The starting design is an 89-residue minibinder built from helices and strands, and it has no well-defined position on its target, the toxin component of a Streptomyces toxin-antitoxin system. All structures here are computed models of the complex, and all binding outcomes are predictions rather than measurements.

Target sequence, possibly one domain of the protein: MKELSAKLLTHLAIAAPRDEEIFTALGEILTDLRSRPVVLKRTAFPPGTASGLWLDLEDMDIIAVRDDAANGEHEHVILGHEVWHMFEGHCGVHTPAGRAAARSQPPHAAAVHDVVQQIVATRDNRVPNLSAPQLSYAARTGFDNKEESEAELFGLRLGTELRTFRTSRRRADLGRVAGRIEDSLGRGPWG

Starting binder sequence: NDDDDDTNFGQAKRLAKKIQQYYYENGRYPNEIEIEIRGVDDDDGEVFIGVYFDNEFNIFTYTEDDDDESEEERRLFRLLLRLLRRLRR

Co-folded model of the target and the binder:
């Protein structure tokens, strides 16, 4: 996990993108690291559904991120979440009839449908002309709890490190603390 | 306004203030639709907390080795954790 984020930050330091160009630059860096095309897209996600989606195609990857993230840091956290699944090869369930994922989580299924429709409707020369069923089949969902926890940690770590990267280019160092969460919330007394 | 925006303490103070204001206006804390909290820790004792509330997203980090925390910072983080505990299942 730290090795991947360090690689990304090292390549970003070399590329030296503007803050608003970090998203695009990461697509180029991920393409190099994957040795196959990685296309990052901002797309509309239905409200109250997923925030990001990885499509594992035969010869490339597509990562869709909600186009209405609260801010750039939020966008990077969402991207990092999907990047982790992609690099770890988290497959969960390949078929629509996986174990717990066979009961489609309605928010996830709605997100897959809408994102796929937008990809089909948009003529992007980076993306091959695939049908909606082909793109839907490539969508990776239904990751287990461990896989989701790892992806969540990586996304939050990347978001923090990218914030430090942006801030360090303007000034010296920043960075400070938050509190404990899961252990305190799971066994804590009343507040 | 300028220094508070860039620090964990300043951001935590701002979030706590927004949650307290919500409580003041509504007679209850935000529910899981109105505030989203995601938190994990790694094997190195580093804790990450992502919070989405009021169309803002903030990441708070904490390590057990950080000696920079003042008593006020620790008190604020404990208050924030108590508020977040009321929101988690």

The starting design serves as the working design until a candidate improves on it. Every substitution is in the binder, and each candidate is made from the current working design and compared with it.

The interaction made by the R74K candidate is predicted to keep about the strength of the working design. Position 74 lies in the binder's second helix, where lysine retains the positive charge of arginine but offers fewer hydrogen-bond donors. Neither version settles into a reliable position on the target, so no contacts can be compared. Arg74 stays.

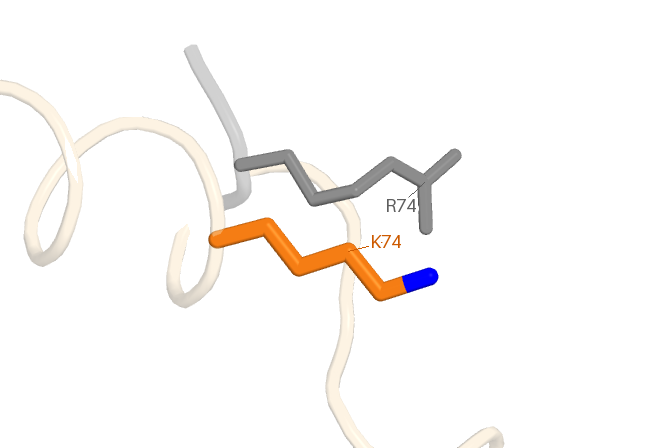
R74K is shown with the old side chain in gray and the new one in orange; target residues, blue in these close-ups, are too distant to appear here. Throughout, dashed lines are the polar contacts of just the one model drawn; the text goes by what most predictions agree on, which may be fewer bonds.

After F57D and R88E, the binder is expected to bind more loosely. An aromatic ring in its third strand becomes a small carboxylate, and a loop residue near its C terminus reverses charge. Losing a large hydrophobic side chain could remove a surface useful for docking, but the placement is uncertain before and after, and the two effects cannot be separated. Both substitutions are dropped.

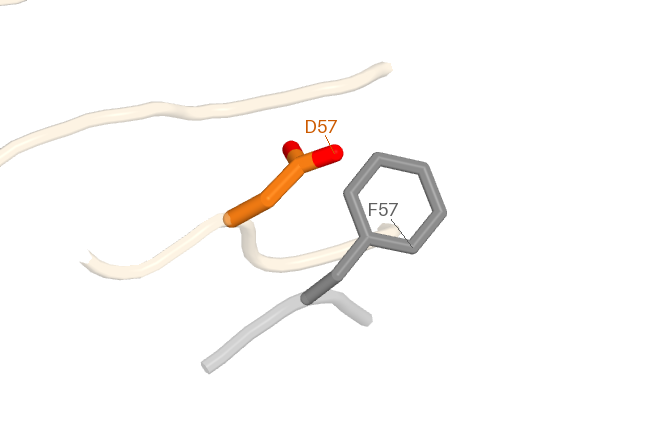
F57D is shown with the old binder laid onto the new pose and no target residue near enough to draw.

A substitution is made in the binder: R88L. The predicted outcome for binding is essentially no change. Leucine replaces the charged loop residue with a hydrophobic one, but finds no consistent partner on the target. A nonpolar side chain generally helps when it can be buried, which may be why this one adds nothing. It is not kept.

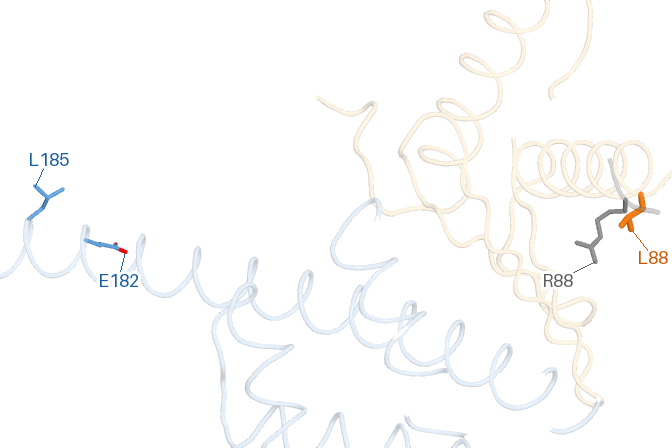
R88L is shown with target residues Glu182 and Leu185.

The modelled interface after I59Y and T61Y is plausibly less stable. These positions are two apart in the binder's third strand, so their side chains should point to the same face. Two bulky tyrosines may crowd a surface that held compact, branched residues, although there is no dependable docking geometry to confirm this. Ile59 and Thr61 remain.

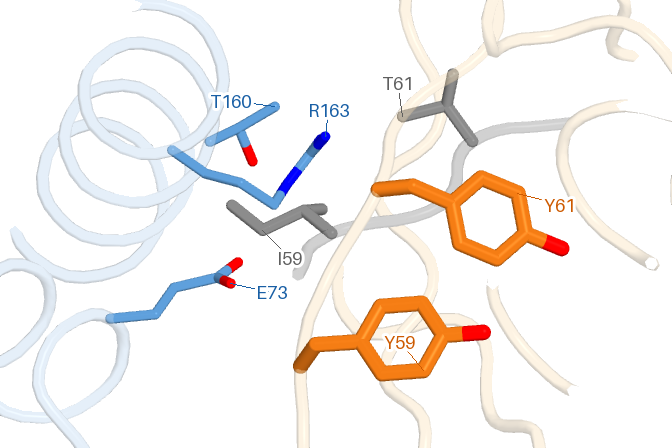
I59Y and T61Y are shown with target residues Glu73, Thr160 and Arg163, with the old binder laid onto the new pose.

Here is the prediction for I59A with E73R: binding is down. Alanine removes most of a hydrophobic side chain from the binder's third strand and is less suited to a strand than isoleucine. The other substitution reverses a charge in the binder's second helix. With the complex still poorly defined, either could be responsible, and neither is carried forward.

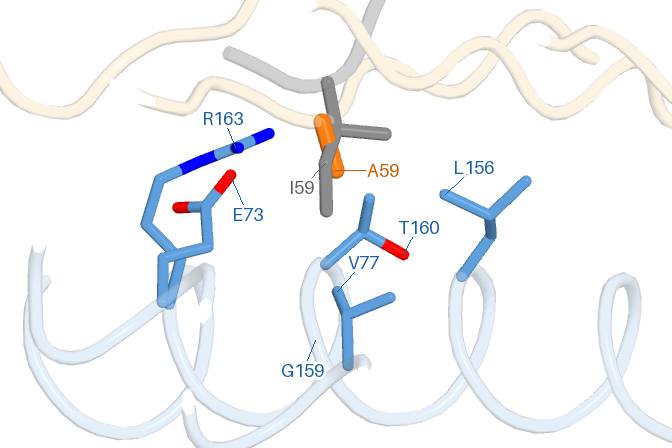
I59A is shown with target residues Glu73, Val77, Leu156, Gly159, Thr160 and Arg163.

With R82D introduced, the computed affinity for the target holds roughly steady. This turns a positive charge in the binder's second helix into a negative one. Asp82 makes no lasting contact with the target, which is consistent with so sharp a chemical change having little effect. The working design keeps Arg82.

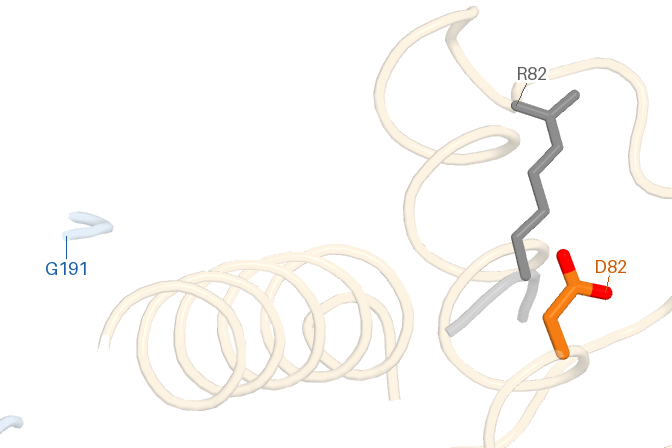
R82D is shown with target residue Gly191.

The interaction made by the I49K and D66M candidate is predicted to lose strength against the working design. A hydrophobic residue in the binder's second strand becomes charged, while an acidic loop residue becomes hydrophobic. Lysine might disturb nonpolar packing around the strand, but neither design docks clearly enough for contacts to explain the decline. The pair is set aside.

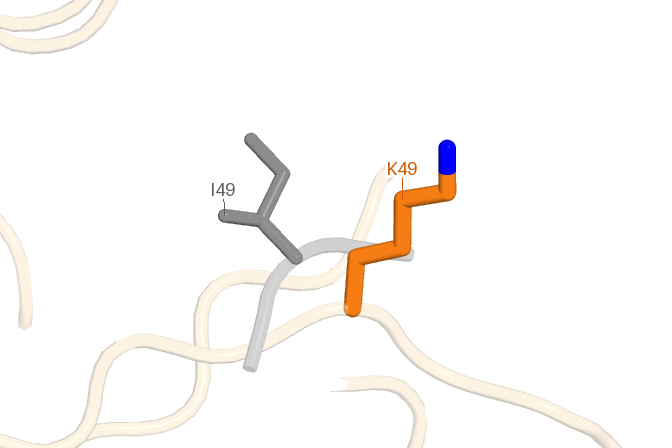
I49K is shown with the old binder laid onto the new pose and no target residue within drawing range.

After I59L and R88L, the binder is expected to bind much as before. R88L makes little difference alone, so leucine at position 59 appears roughly neutral too, perhaps because it preserves the size and hydrophobic character of isoleucine. The binder's placement remains unresolved, so this says little about tolerance within a formed interface. The working design is unchanged.

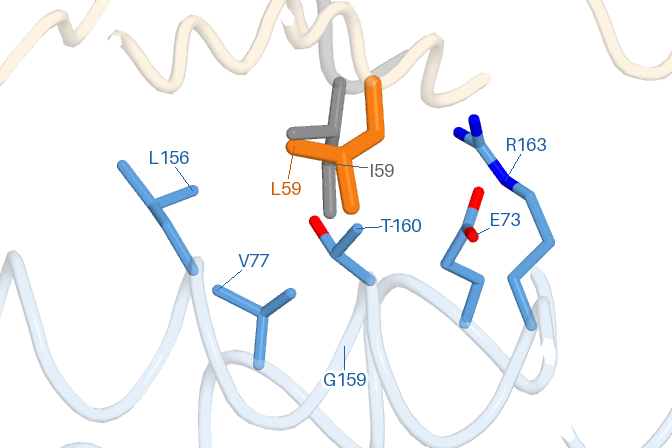
I59L is shown with target residues Glu73, Val77, Leu156, Gly159, Thr160 and Arg163.

A substitution is made in a binder loop: D68E. The computed outcome for binding is no appreciable change. Glutamate keeps the negative charge and extends the side chain by one methylene group. No trustworthy contact can be assigned to either residue, and Asp68 is retained.

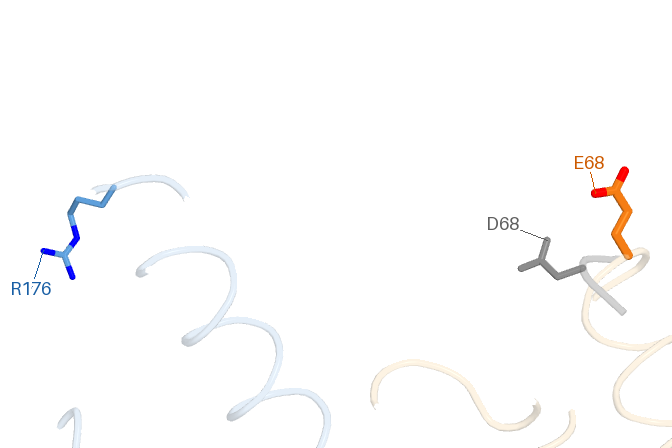
D68E is shown with target residue Arg176.

The interface with the target after D42E and I49D is predicted to be less stable. The first is a conservative swap in a binder loop, while the second puts a carboxylate in place of a hydrophobic strand residue. Candidates with either sign of charge at position 49 have now declined, hinting that it prefers a nonpolar side chain. Each carries a second substitution and lacks a clear pose, however, so this is only an inference. Neither substitution is kept.

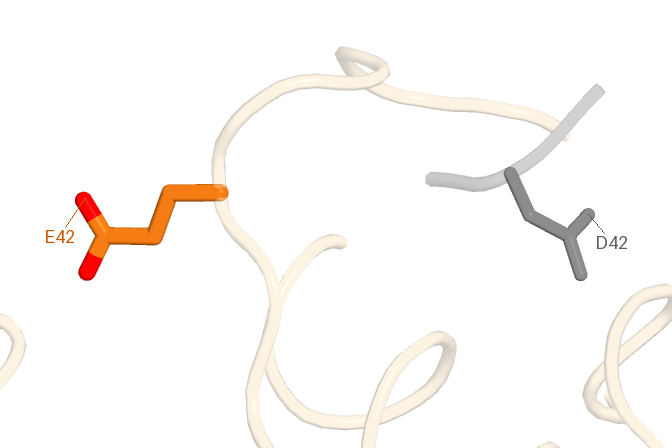
D42E is shown with the old binder laid onto the new pose and no target residue close enough to include.

Here is the prediction for F77M with L81Q: binding is about flat. The two positions lie roughly a turn apart in the binder's second helix. One trades an aromatic ring for a flexible nonpolar chain, and the other trades leucine for a polar amide. The docking is ambiguous in both designs, so contacts offer no explanation. Phe77 and Leu81 stay.

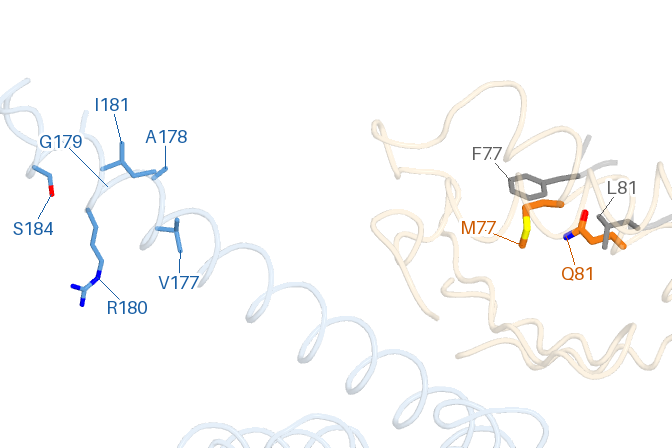
F77M and L81Q are shown with target residues Val177 through Ile181 and Ser184.

With N1S and V40S introduced, the predicted affinity for the target rises. Both are binder loop positions, and neither had definable contacts before. Ser1 has no regular partner on the target, but Ser40 forms a hydrogen bond to target Arg157. Its hydroxyl can accept a bond from arginine, which the valine side chain cannot do. That makes V40S the more plausible contributor, although it is not tested alone. This candidate becomes the working design, carrying both serines.

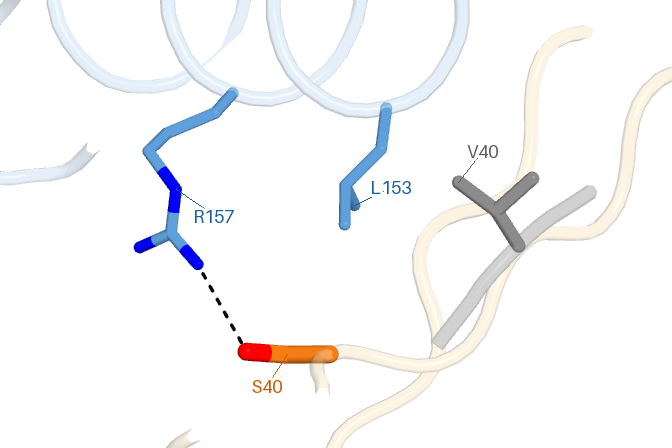
V40S is shown with target residues Leu153 and Arg157, with the old binder laid onto the new pose.

The interaction made by the R38Y and I59A candidate is predicted to lose a great deal of strength against the working design. Before the change, Arg38 in the binder's first strand lies against target Glu152, Leu153 and Leu156. Binder Ile59 nestles among target Glu73, Leu156, Gly159 and Thr160, and makes a backbone hydrogen bond to target Arg163. Afterward, the binder no longer holds a defined position.

Alanine can still form backbone hydrogen bonds, but it cannot fill the space of isoleucine. Lost packing would fit the decline of both candidates containing I59A, though a rigid tyrosine ring at position 38 may also matter. Both substitutions are discarded.

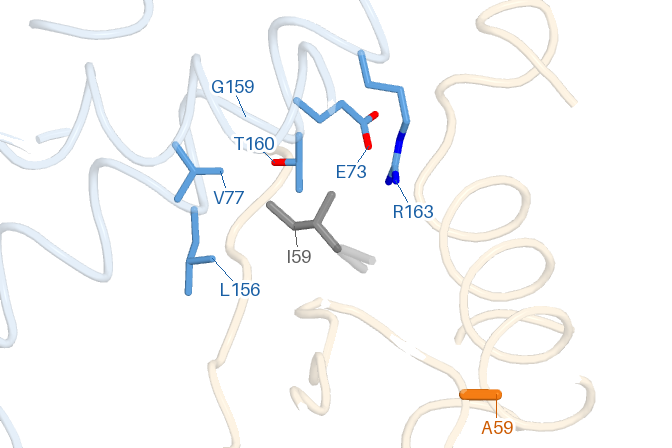
I59A is shown with target residues Glu73, Val77, Leu156, Gly159, Thr160 and Arg163, with the candidate laid onto the earlier design's pose.

After D5P and R38E, the binder is expected to bind more tightly. In its N-terminal loop, Asp5 has no persistent target contact, and the proline replacing it only grazes target Arg163. Binder Glu38 keeps the packing that arginine made with target Glu152, Leu153 and Leu156, and also reaches target Ser149.

Simple charge pairing does not explain the gain, since the new glutamate lies beside an acidic target residue. The shorter side chain may fit this helical surface better, or proline may help by stiffening the loop. The effects are not separated, and both substitutions enter the working design.

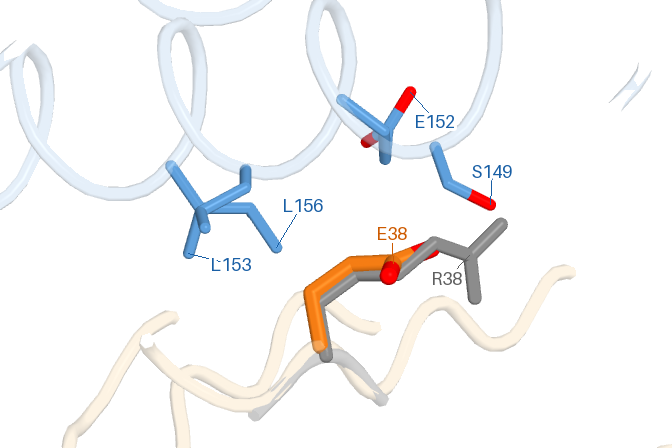
R38E is shown with target residues Ser149, Glu152, Leu153 and Leu156.

The modelled interface after I49L and F57Q is plausibly far less stable. In the working design, binder Ile49 just brushes target Leu156, whereas binder Phe57 rests against Glu73, His74 and Val77 on a target helix. The candidate loses its clear placement altogether. Glutamine lacks the broad nonpolar face that a phenyl ring offers to histidine and valine, so F57Q is the likelier cause, in keeping with the earlier decline involving F57D. An effect of leucine's different branching at position 49 cannot be excluded. Ile49 and Phe57 are retained.

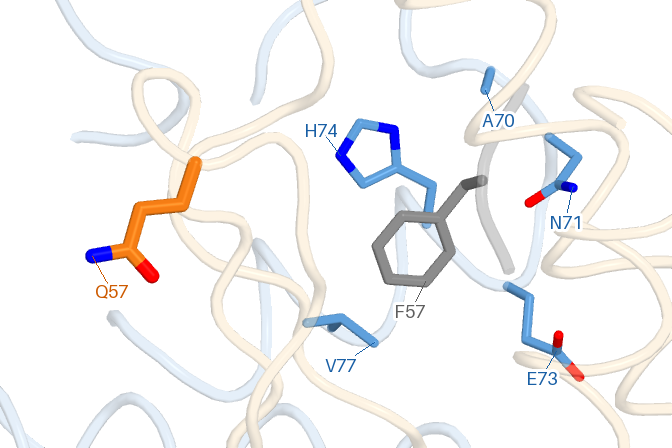
F57Q is shown with target residues Ala70, Asn71, Glu73, His74 and Val77, with the candidate laid onto the earlier design's pose.

A substitution is made in the binder's first strand: E36S. The predicted outcome for binding is an improvement. Binder Glu36 presses against target Glu152, bringing two negative charges close together. Ser36 stays in contact with that residue and forms a hydrogen bond to it. Because the substitution is made alone, the gain belongs to it, probably because a small neutral donor replaces a repelling charge. Ser36 joins the working design.

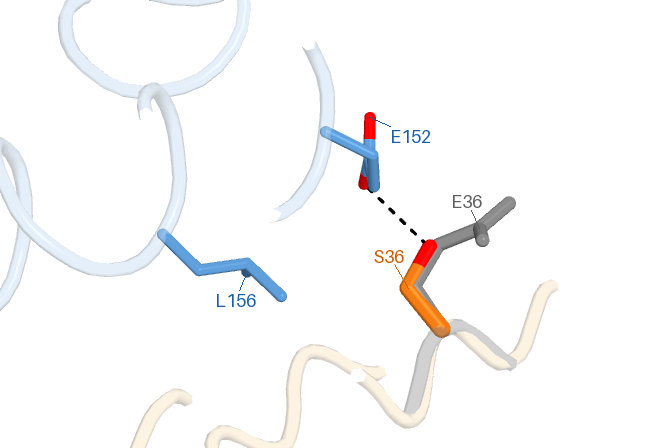
E36S is shown with target residues Glu152 and Leu156.

This working design is the best overall, carrying N1S, D5P, E36S, R38E and V40S. Its predicted binding is far better than that of the starting design, and its interface is modelled with confidence.

Final binder sequence: SDDDPDTNFGQAKRLAKKIQQYYYENGRYPNEIEISIEGSDDDDGEVFIGVYFDNEFNIFTYTEDDDDESEEERRLFRLLLRLLRRLRR

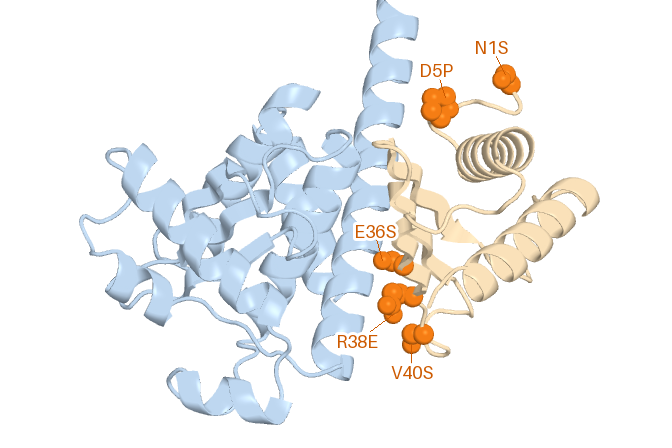
The whole final complex is shown with the target in pale blue, the binder in pale orange and the side chains that differ from the start as orange spheres.

Against this target, the predictions favor a binder that lays hydrophobic strand residues across the target's helices. Binder Phe57 covers target Glu73, His74 and Val77, while binder Ile59 fits against target Glu73, Leu156, Gly159 and Thr160, with a backbone hydrogen bond to target Arg163. An aromatic ring at 57 and a branched aliphatic chain at 59 appear best suited, although the evidence comes from paired substitutions. Around them, binder Phe48 meets target Leu153, Leu156 and Arg157, binder Tyr52 meets target Ala70 and His74, and binder Thr61 meets target Thr160. Positions 48 and 52 are never varied, so their value is inferred from contacts alone.

Beside this patch, the predictions favor polar side chains matched to their local partners. The clearest case is a small hydroxyl at binder position 36, bonded to target Glu152. Binder Glu38 hydrogen-bonds to target Ser149 in the final model, as binder Asn8 does to target Arg163. Acidic loop residues supply salt bridges, from binder Asp6 to target Arg170 and from binder Asp43 to target Lys2 and Arg157. Serine at binder position 40 accompanies the first gain, though its bond to target Arg157 is not among the final interface's main contacts.

The predictions disfavor a glutamate at binder position 36 facing target Glu152. With less certainty, they also disfavor polar replacements for Phe57, alanine at 59, tyrosines together at 59 and 61, and a charge at 49.